The starting design was an 85-residue minibinder directed at a YhbY family RNA-binding protein from Candidatus Stercoripulliclostridium, whose sequence here may represent a single domain.

Target: MINSRQRSELRAMANGVEAIFQIGKAGVTEALAEELVGALKARELVKITVLRTAEGTMKELMDEVCTMTGADPVSVCGRKLVIYKAPEDRSKAKIKV

Starting design: SEERRRRLRKYEKALEGAAVLARVYRRLGFSAEIIIRNIERHLVRNGIPAELARRIVERLKGSPAEEFARILEEARREVERARRQ

A model of the two together, with the target as the first chain:
Amino acid sequence: MINSRQRSELRAMANGVEAIFQIGKAGVTEALAEELVGALKARELVKITVLRTAEGTMKELMDEVCTMTGADPVSVCGRKLVIYKAPEDRSKAKIKV
Amino acid sequence: SEERRRRLRKYEKALEGAAVLARVYRRLGFSAEIIIRNIERHLVRNGIPAELARRIVERLKGSPAEEFARILEEARREVERARRQ
């Protein structure tokens, strides 16, 4: 789990991240989790739009996403979720937190 | 007690999530070692006692990666049975 200092730094970076993933009526599917893990491996920091058709609270959806991907929660802002995962080889980290 | 049942339900949810991690990471081509490391981290951060997490990890180490999700689901069922008592 990232600490509060690390989370604060990641939140600042999140403003520049484009949300290219969506959670819709189907919720957090295993297929979506697979896409997110692949994106986390490549980018470390990923933003997700929660469509109005999605069921559940933003907190519940963040918990579910992090459970299914192994990512750390970074922020919930409006209908956007931001998640983070350090690479397995930390020497290859693109984001230094 | 209700506190015990709530705690065991949390463990079941963590084990269910770990099974998803195992399937997802395997499909993406992560090594068994990496999958096990991520499963252990997931279990501990979600409140599974370290000793129980270690026992589960030892079962995973003794098996091929395609069996990980089944082993984790089996562990989930063991917790479910304990909760229902």
């Amino acid at each position: 789990m990232i600490n509060s200092r690390q989370r604060s730094e990641l939140r600042a970076m999140a403003n520049g991240v484009e949300a290219i993933f969506q959670i819709g009526k189907a919720g957090v599917t295993e297929a979506l989790a697979e896409e997110l893990v692949g994106a986390l491996k490549a980018r470390e920091l990923v933003k997700i739009t929660v469509l109005r058709t999605a069921e559940g609270t933003m907190k519940e959806l963040m918990d579910e996403v992090c459970t299914m991907t192994g990512a750390d929660p970074v922020s919930v802002c409006g209908r956007k979720l931001v998640i983070y995962k350090a690479p397995e080889d930390r020497s290859k980290a693109k984001i230094k937190v | 007690s209700e506190e015990r049942r709530r705690r065991l339900r949390k463990y079941e949810k963590a084990l269910e999530g770990a099974a998803v991690l195992a399937r997802v990471y395997r499909r993406l081509g992560f090594s068994a070692e990496i999958i096990i490391r991520n499963i252990e981290r997931h279990l501990v951060r979600n409140g599974i006692p370290a000793e129980l997490a270690r026992r589960i990890v030892e079962r995973l180490k003794g098996s091929p990666a395609e069996e990980f999700a089944r082993i984790l689901e089996e562990a989930r069922r063991e917790v479910e049975r304990a909760r229902r008592q």

The binder met the target with two helices and a loop. From the first helix and the loop, Val20, Leu21, Val24, Tyr25, Leu28 and Phe30 covered a largely helical target surface that included Ala33, Val37, Met68 and Thr69, while binder Arg23 and Arg27 faced target Glu30 and Glu34. The second helix made mostly polar contacts, with target Asp72, Lys85 and Glu88. All complexes were modeled, and the binding outcomes drawn from them are predictions, not measurements. Each candidate carried one change to the incumbent, the best design up to that point.

## Candidate 1: Y25F

Binder Tyr25, in the first helix, lay against target Val37 and hydrogen-bonded to the backbone of target Thr69. Predicted binding with Y25F worsened greatly. Phenylalanine still met Val37 and also touched target Lys85, but the hydrogen bond was gone, suggesting that the hydroxyl helped anchor the helix.

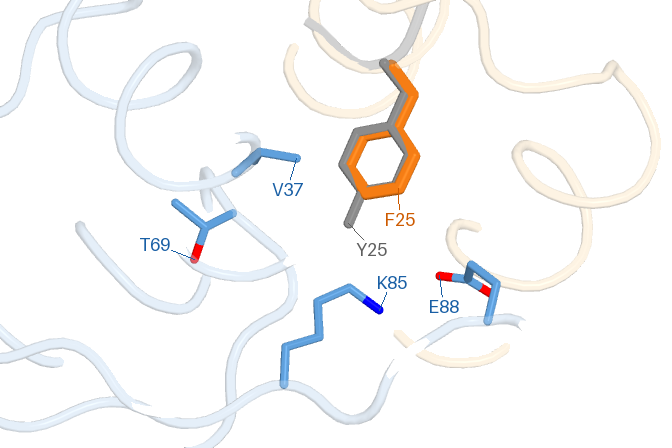
Y25F with target Val37, Thr69, Lys85 and Glu88; in the close-ups, the old side chain is gray, the new one orange and target residues blue. Dashes in these pictures mark polar contacts in a single prediction; the text follows the consensus of the predictions, so the two can differ.

## Candidate 2: K13Y

Binder Lys13, earlier in the same helix, only grazed target Thr67. The K13Y variant was predicted to engage the target far less strongly than the incumbent did. It could not be placed reliably on the target, and the slight original contact did not explain so large a loss.

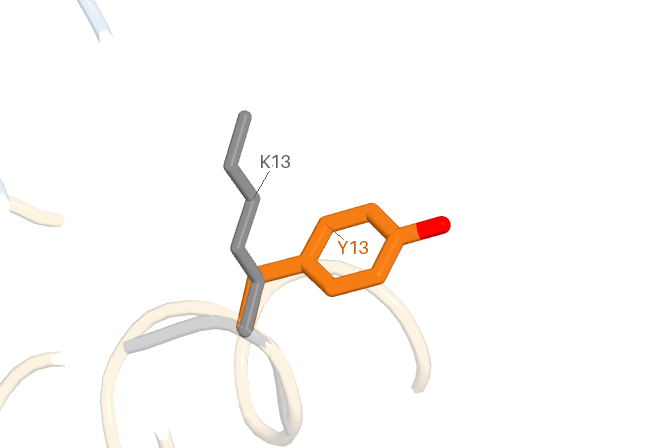
K13Y superposed on the incumbent's pose, with no target residue near enough to draw.

## Candidate 3: L28R

Binder Leu28, late in the first helix, rested on target Glu34 and Val37. For the L28R variant, the interface was predicted to bind far worse, and no dependable arrangement emerged. Although arginine might have paired with Glu34, a charged group was probably a poor substitute for leucine against the nonpolar Val37.

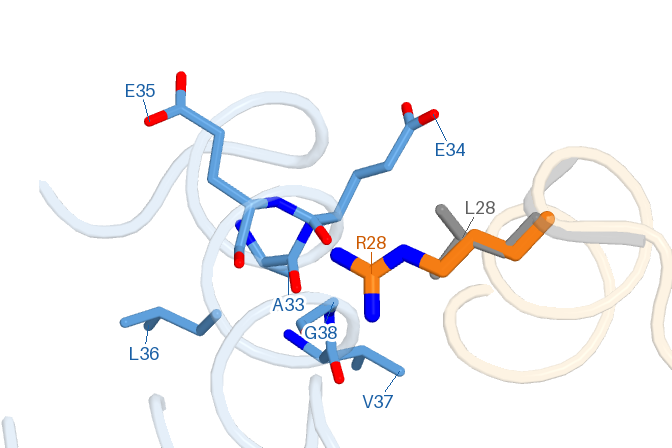
L28R superposed on the incumbent's pose, beside target residues Ala33 to Gly38.

## Candidate 4: V24Y

Binder Val24, in the first helix, sat against target Ala33, Glu34 and Val37. V24Y was computed to be highly unfavorable for binding. The variant's position on the target was uncertain, plausibly because a large aromatic ring could not fit where valine had closely met the target helix.

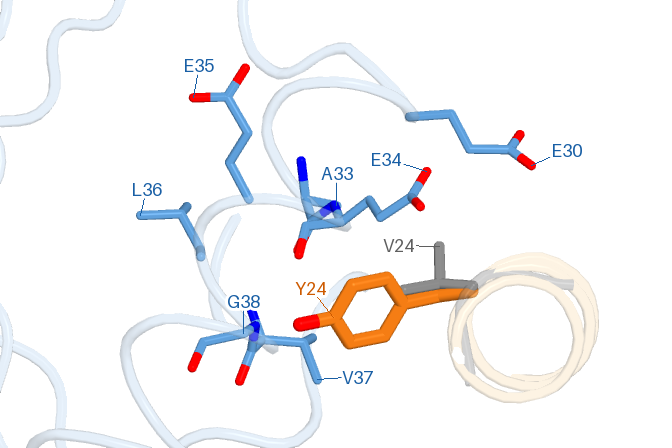
V24Y superposed on the incumbent's pose, with target Glu30 and Ala33 to Gly38.

## Candidate 5: G17I

Binder Gly17, in the first helix, made marginal contact with target Thr67. The G17I variant lost predicted affinity. Isoleucine reached target Thr67 and Met68, but binder Leu21, Val24 and His42 parted from target Met68, Ala33 and Thr67, respectively. The added bulk may have propped the surfaces apart.

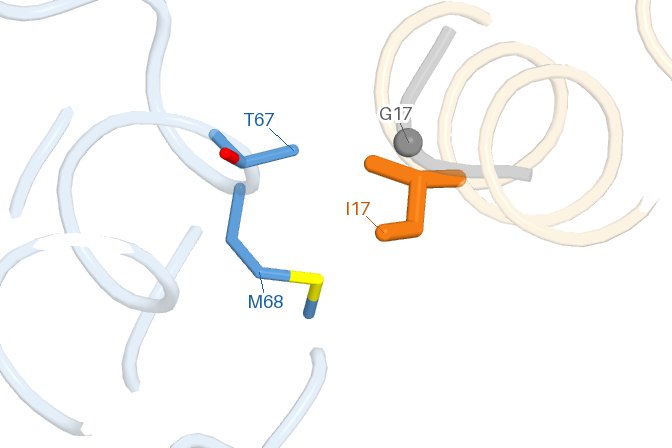
G17I with target Thr67 and Met68.

## Candidate 6: Y25V

This change returned to binder Tyr25, the partner of target Val37 and the Thr69 backbone. With Y25V, the binder's modeled hold on the target loosened sharply, and no reliable complex was obtained. Valine lacks the hydroxyl, as phenylalanine does, and also the ring, so both results were consistent with a need for tyrosine's polar tip.

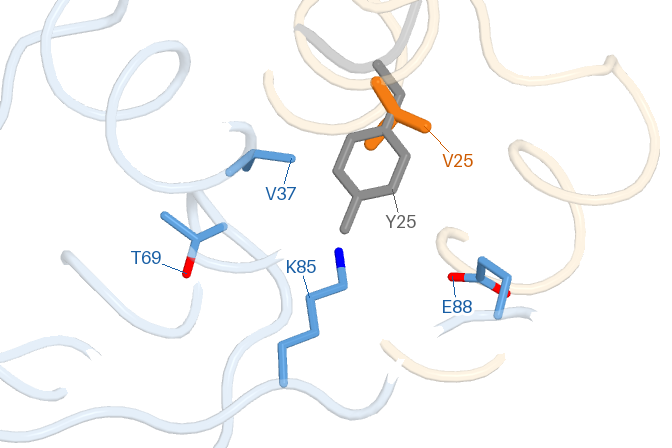
Y25V with target Val37, Thr69, Lys85 and Glu88.

## Candidate 7: R23H

Binder Arg23, in the first helix, lay along target Glu30 and formed a salt bridge with it. Predicted binding with R23H worsened greatly, and the binder's placement became uncertain. Histidine is shorter and mostly uncharged at neutral pH, so it probably could not sustain the ion pair.

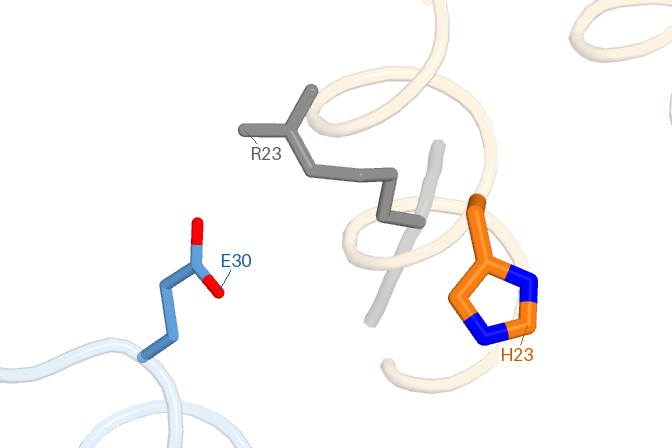
R23H with target Glu30.

## Candidate 8: R41K

Binder Arg41, in the second helix, formed a salt bridge with target Asp72 but also lay near the positive charge of target Lys85. The R41K variant was predicted to engage the target more strongly than the incumbent did, and it became the new incumbent.

Lys41 itself had no persistent partner. The binder resettled so that its Lys13 paired with target Glu64 and met Thr67 and Met68, while binder Val20 and Leu21 left Met68 and Leu21 also left Thr69. Reduced repulsion from Lys85 or the new seating may have helped, but the contacts did not single out a cause.

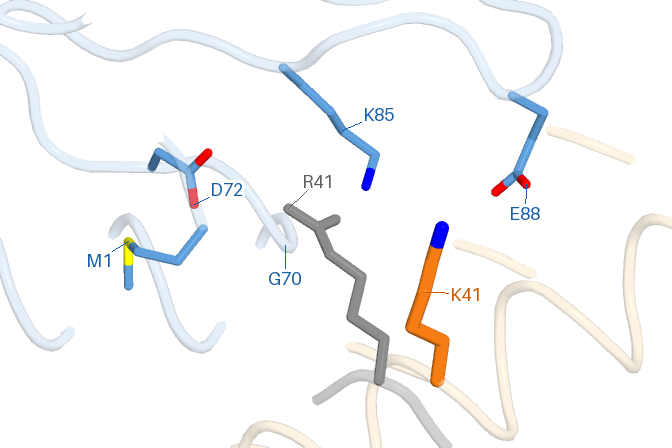
R41K with target Met1, Gly70, Asp72, Lys85 and Glu88.

## Candidate 9: E16R

In the new incumbent, binder Glu16 of the first helix touched target Met68 and the like-charged Glu30. For the E16R variant, the interface was predicted to bind about as well as before, and the change was not retained. Arginine kept the Met68 contact and formed a salt bridge with Glu30. That charge pair may have been too exposed to solvent to contribute much.

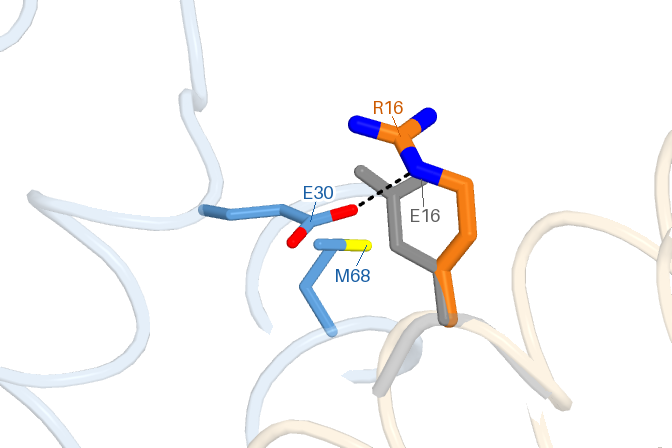
E16R with target Glu30 and Met68.

## Candidate 10: N46R

Binder Asn46, in the second helix, brushed target Thr67. N46R was computed to be highly unfavorable for binding. Arginine lay against Thr67 and binder Arg45 reached target Met1, but binder Lys13 lost target Thr67 and Met68, and binder Tyr25 lost target Lys41. The longer side chain may have disturbed the fit around Thr67.

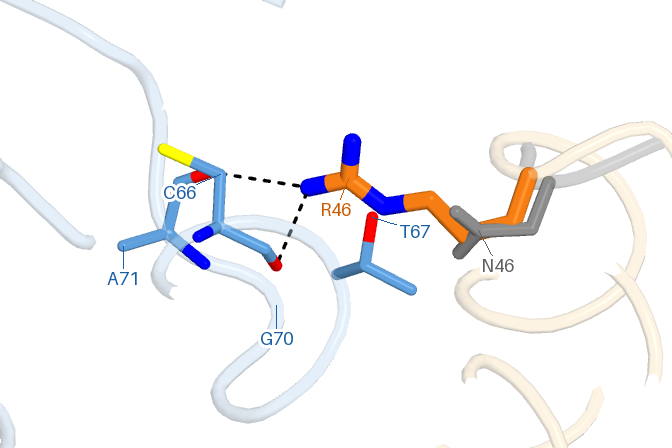
N46R with target Cys66, Thr67, Gly70 and Ala71.

## Candidate 11: K41H

Binder Lys41 had no lasting contact with the target in the incumbent. The K41H variant lost predicted affinity. Histidine only skimmed target Met1, and the binder moved, giving up the Lys13 contacts with target Glu64, Thr67 and Met68. Some starting contacts returned, including the hydrogen bond from binder Tyr25 to target Thr69, so the net loss had no clear explanation.

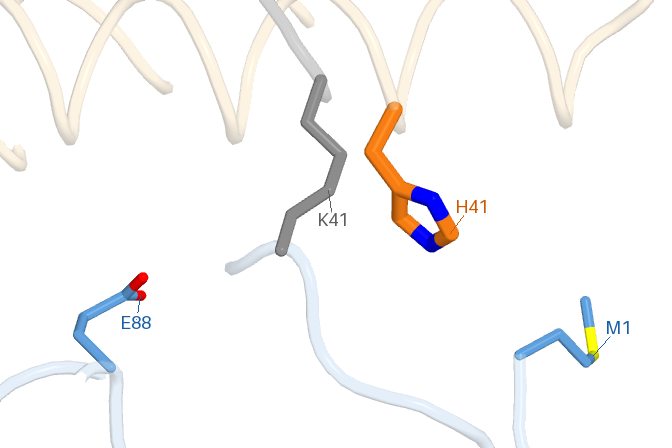
K41H with target Met1 and Glu88.

## Candidate 12: N38S

Binder Asn38, in the second helix, hydrogen-bonded to target Glu88. With N38S, the binder's modeled hold on the target loosened sharply. Serine found no stable partner, probably because it was too short to reach Glu88. The binder's Lys13 contacts also disappeared, and gains at its Val20, Tyr25 and Leu28 did not compensate.

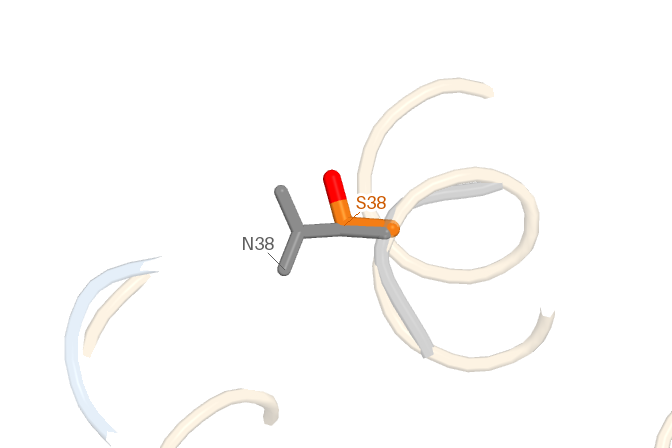
N38S with the incumbent superposed on the variant's pose and no target residue near enough to draw.

## Candidate 13: N38E

Binder Asn38, the hydrogen-bond partner of target Glu88, was next replaced by an acidic residue. Predicted binding with N38E worsened. Glutamate formed a salt bridge with target Lys85, and the binder shifted, trading its Lys13 contacts for nonpolar ones at Val20, Leu21 and Val24. Both substitutions at this position lost the bond to Glu88, which glutamate would also be expected to repel.

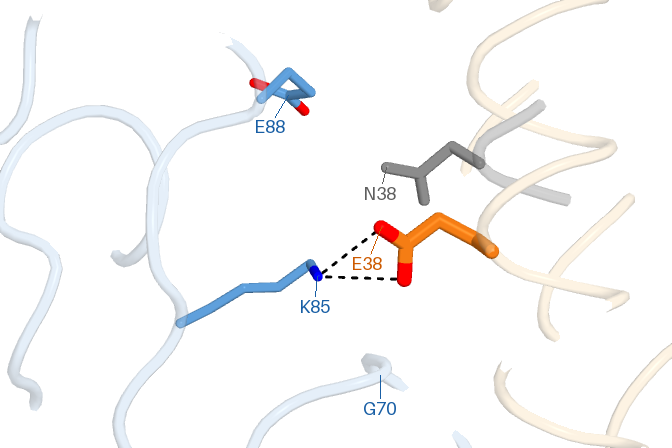
N38E with target Gly70, Lys85 and Glu88.

## Candidate 14: R27Q

Binder Arg27, in the first helix, formed a salt bridge with target Glu34. The R27Q variant was predicted to engage the target less strongly than the incumbent did. Glutamine made no consistent contact, and binder Glu16 and Tyr25 lost touch with target Glu30 and Lys41, respectively. A neutral amide apparently could not replace the positive charge beside this acidic patch.

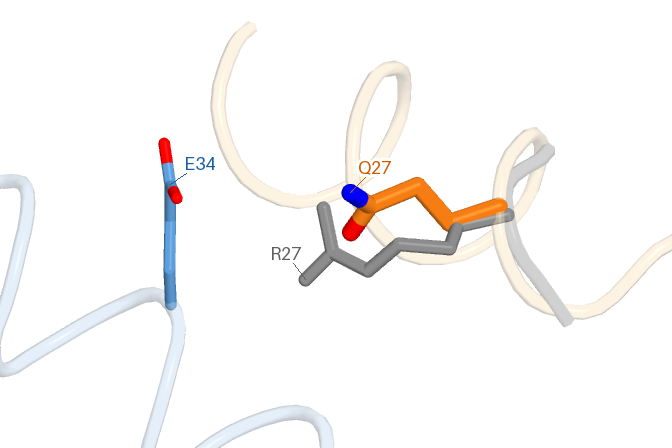
R27Q with target Glu34.

## Candidate 15: R27L

The same binder arginine, paired with target Glu34, was changed to leucine. For the R27L variant, the interface was predicted to bind far worse, and the complex could not be modeled with confidence. Leucine offers neither charge nor hydrogen bonding to a carboxylate, which may be why it fared worse than glutamine.

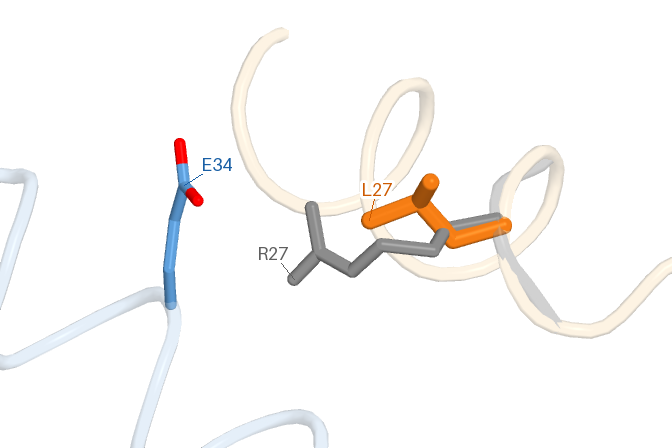
R27L superposed on the incumbent's pose, with target Glu34.

## Candidate 16: K41E

This change reversed the charge of binder Lys41, which lacked a regular target partner. K41E was computed to be unfavorable for binding. Glutamate made only faint contact with target Met1 and Lys85, and the binder moved, losing its Lys13 contacts while regaining others at Val20, Leu21 and Tyr25. An acid may have been poorly suited to the vicinity of target Asp72 and Glu88.

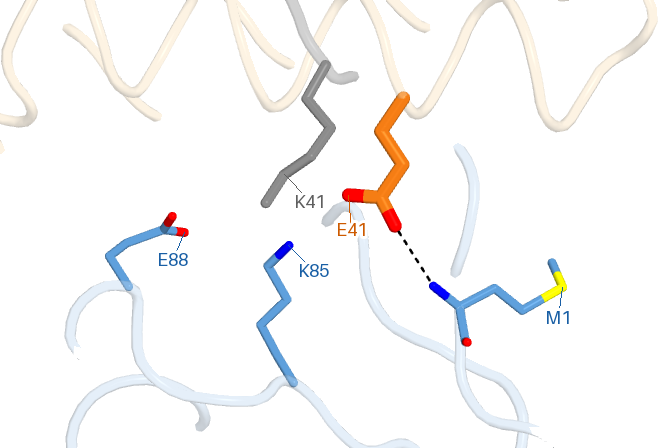
K41E with target Met1, Lys85 and Glu88.

## Candidate 17: K41Y

The unpartnered binder Lys41 was then replaced by tyrosine. The K41Y variant roughly kept its predicted affinity, and the incumbent stood. Tyrosine lay against target Met1 and Asp72, hydrogen-bonding to the Met1 backbone and to Asp72. The binder repositioned, gaining contacts at Val20, Leu21 and Arg23 but losing those of Lys13, and these effects may have canceled. Neither size nor charge alone explained the results at position 41.

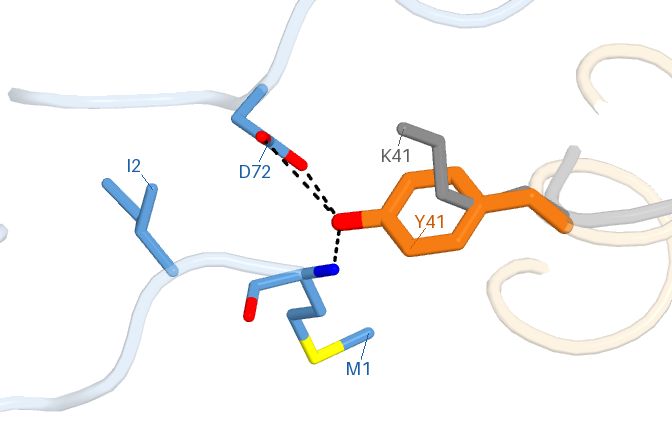
K41Y with the incumbent superposed on the variant's pose, showing target Met1, Ile2 and Asp72.

## Candidate 18: E16M

Binder Glu16 still touched target Met68 and the similarly charged Glu30. With E16M, the binder's modeled hold on the target was essentially unchanged, and the change was not retained. Methionine kept both contacts without the repulsion, although binder Lys13 slipped from target Thr67 and Met68. Acidic, basic and nonpolar residues thus performed alike, suggesting a tolerant position.

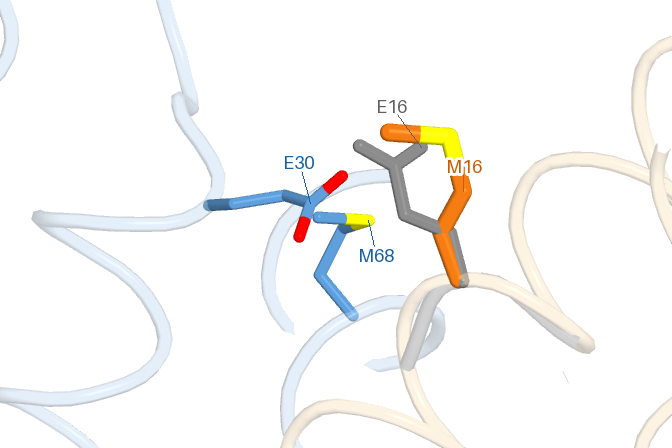
E16M with target Glu30 and Met68.

## Candidate 19: H42Q

Binder His42, in the second helix, hydrogen-bonded to the backbone of target Thr67. Predicted binding with H42Q improved, and this candidate became the incumbent. Glutamine lay against target Thr67 and Gly70 and hydrogen-bonded to the backbones of Gly70 and Ala71. The binder shifted, releasing the Lys13 contacts while its Val20 and Leu21 returned to target Met68 and its Arg23 settled against target Glu30. A flexible amide, able to donate and accept hydrogen bonds, probably matched this target loop better than the histidine ring.

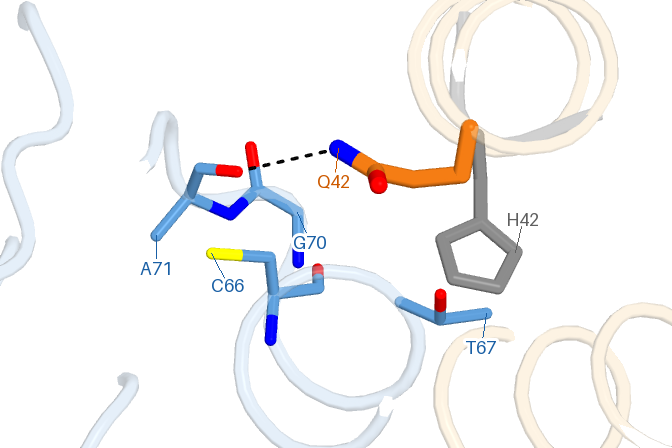
H42Q with the incumbent superposed on the variant's pose, showing target Cys66, Thr67, Gly70 and Ala71.

## The final design and the target's preferences

The best design carried R41K and H42Q. Its interface was modeled with confidence, and it was predicted to bind far better than the starting design.

Final design: SEERRRRLRKYEKALEGAAVLARVYRRLGFSAEIIIRNIEKQLVRNGIPAELARRIVERLKGSPAEEFARILEEARREVERARRQ

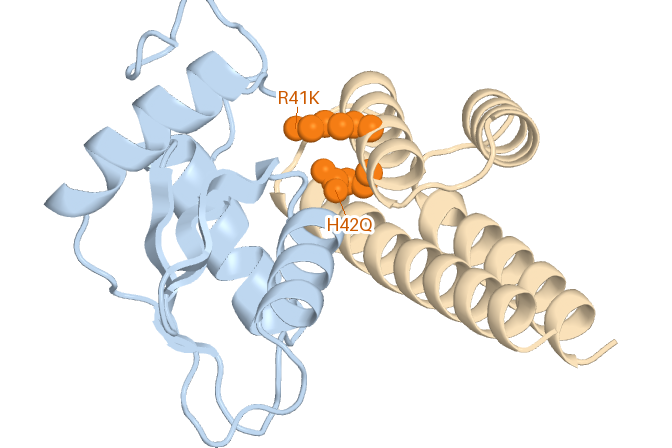
The final complex, with the target in pale blue, the binder in pale orange and the side chains that differ from the start as orange spheres.

On the binder's first helix, the predictions favored compact nonpolar residues against the target helix bearing Val37, namely valine at 24 and leucine at 28. They also favored tyrosine at 25, able to hydrogen-bond to the target Thr69 backbone, and arginines at 23 and 27 opposite target Glu30 and Glu34. Binder Val20, Leu21 and Phe30 completed the nonpolar surface over target Met68 and Val37 but were never varied. Position 16 accepted each residue tried.

On the second helix, the predictions favored polar groups of suitable reach: asparagine at 38 for target Lys85 and Glu88, glutamine at 42 for the backbone of target Gly70 and Ala71, and asparagine at 46 for target Thr67. Lysine served at 41, where in the final complex it paired with target Asp72 and bonded to the Gly70 backbone, and tyrosine had done about as well before H42Q. The unvaried binder Arg37 and Arg45 formed salt bridges with target Glu88 and Asp63, respectively.

The predictions disfavored the bulkier residues tried at binder positions 13, 17, 24 and 46, arginine at 28, loss of the hydroxyl at 25 and loss of charge at 23 or 27. Serine or glutamate at 38 and histidine or glutamate at 41 also lowered predicted affinity. A new contact at the changed residue often brought no benefit, and the favored changes both altered how the whole binder sat on the target.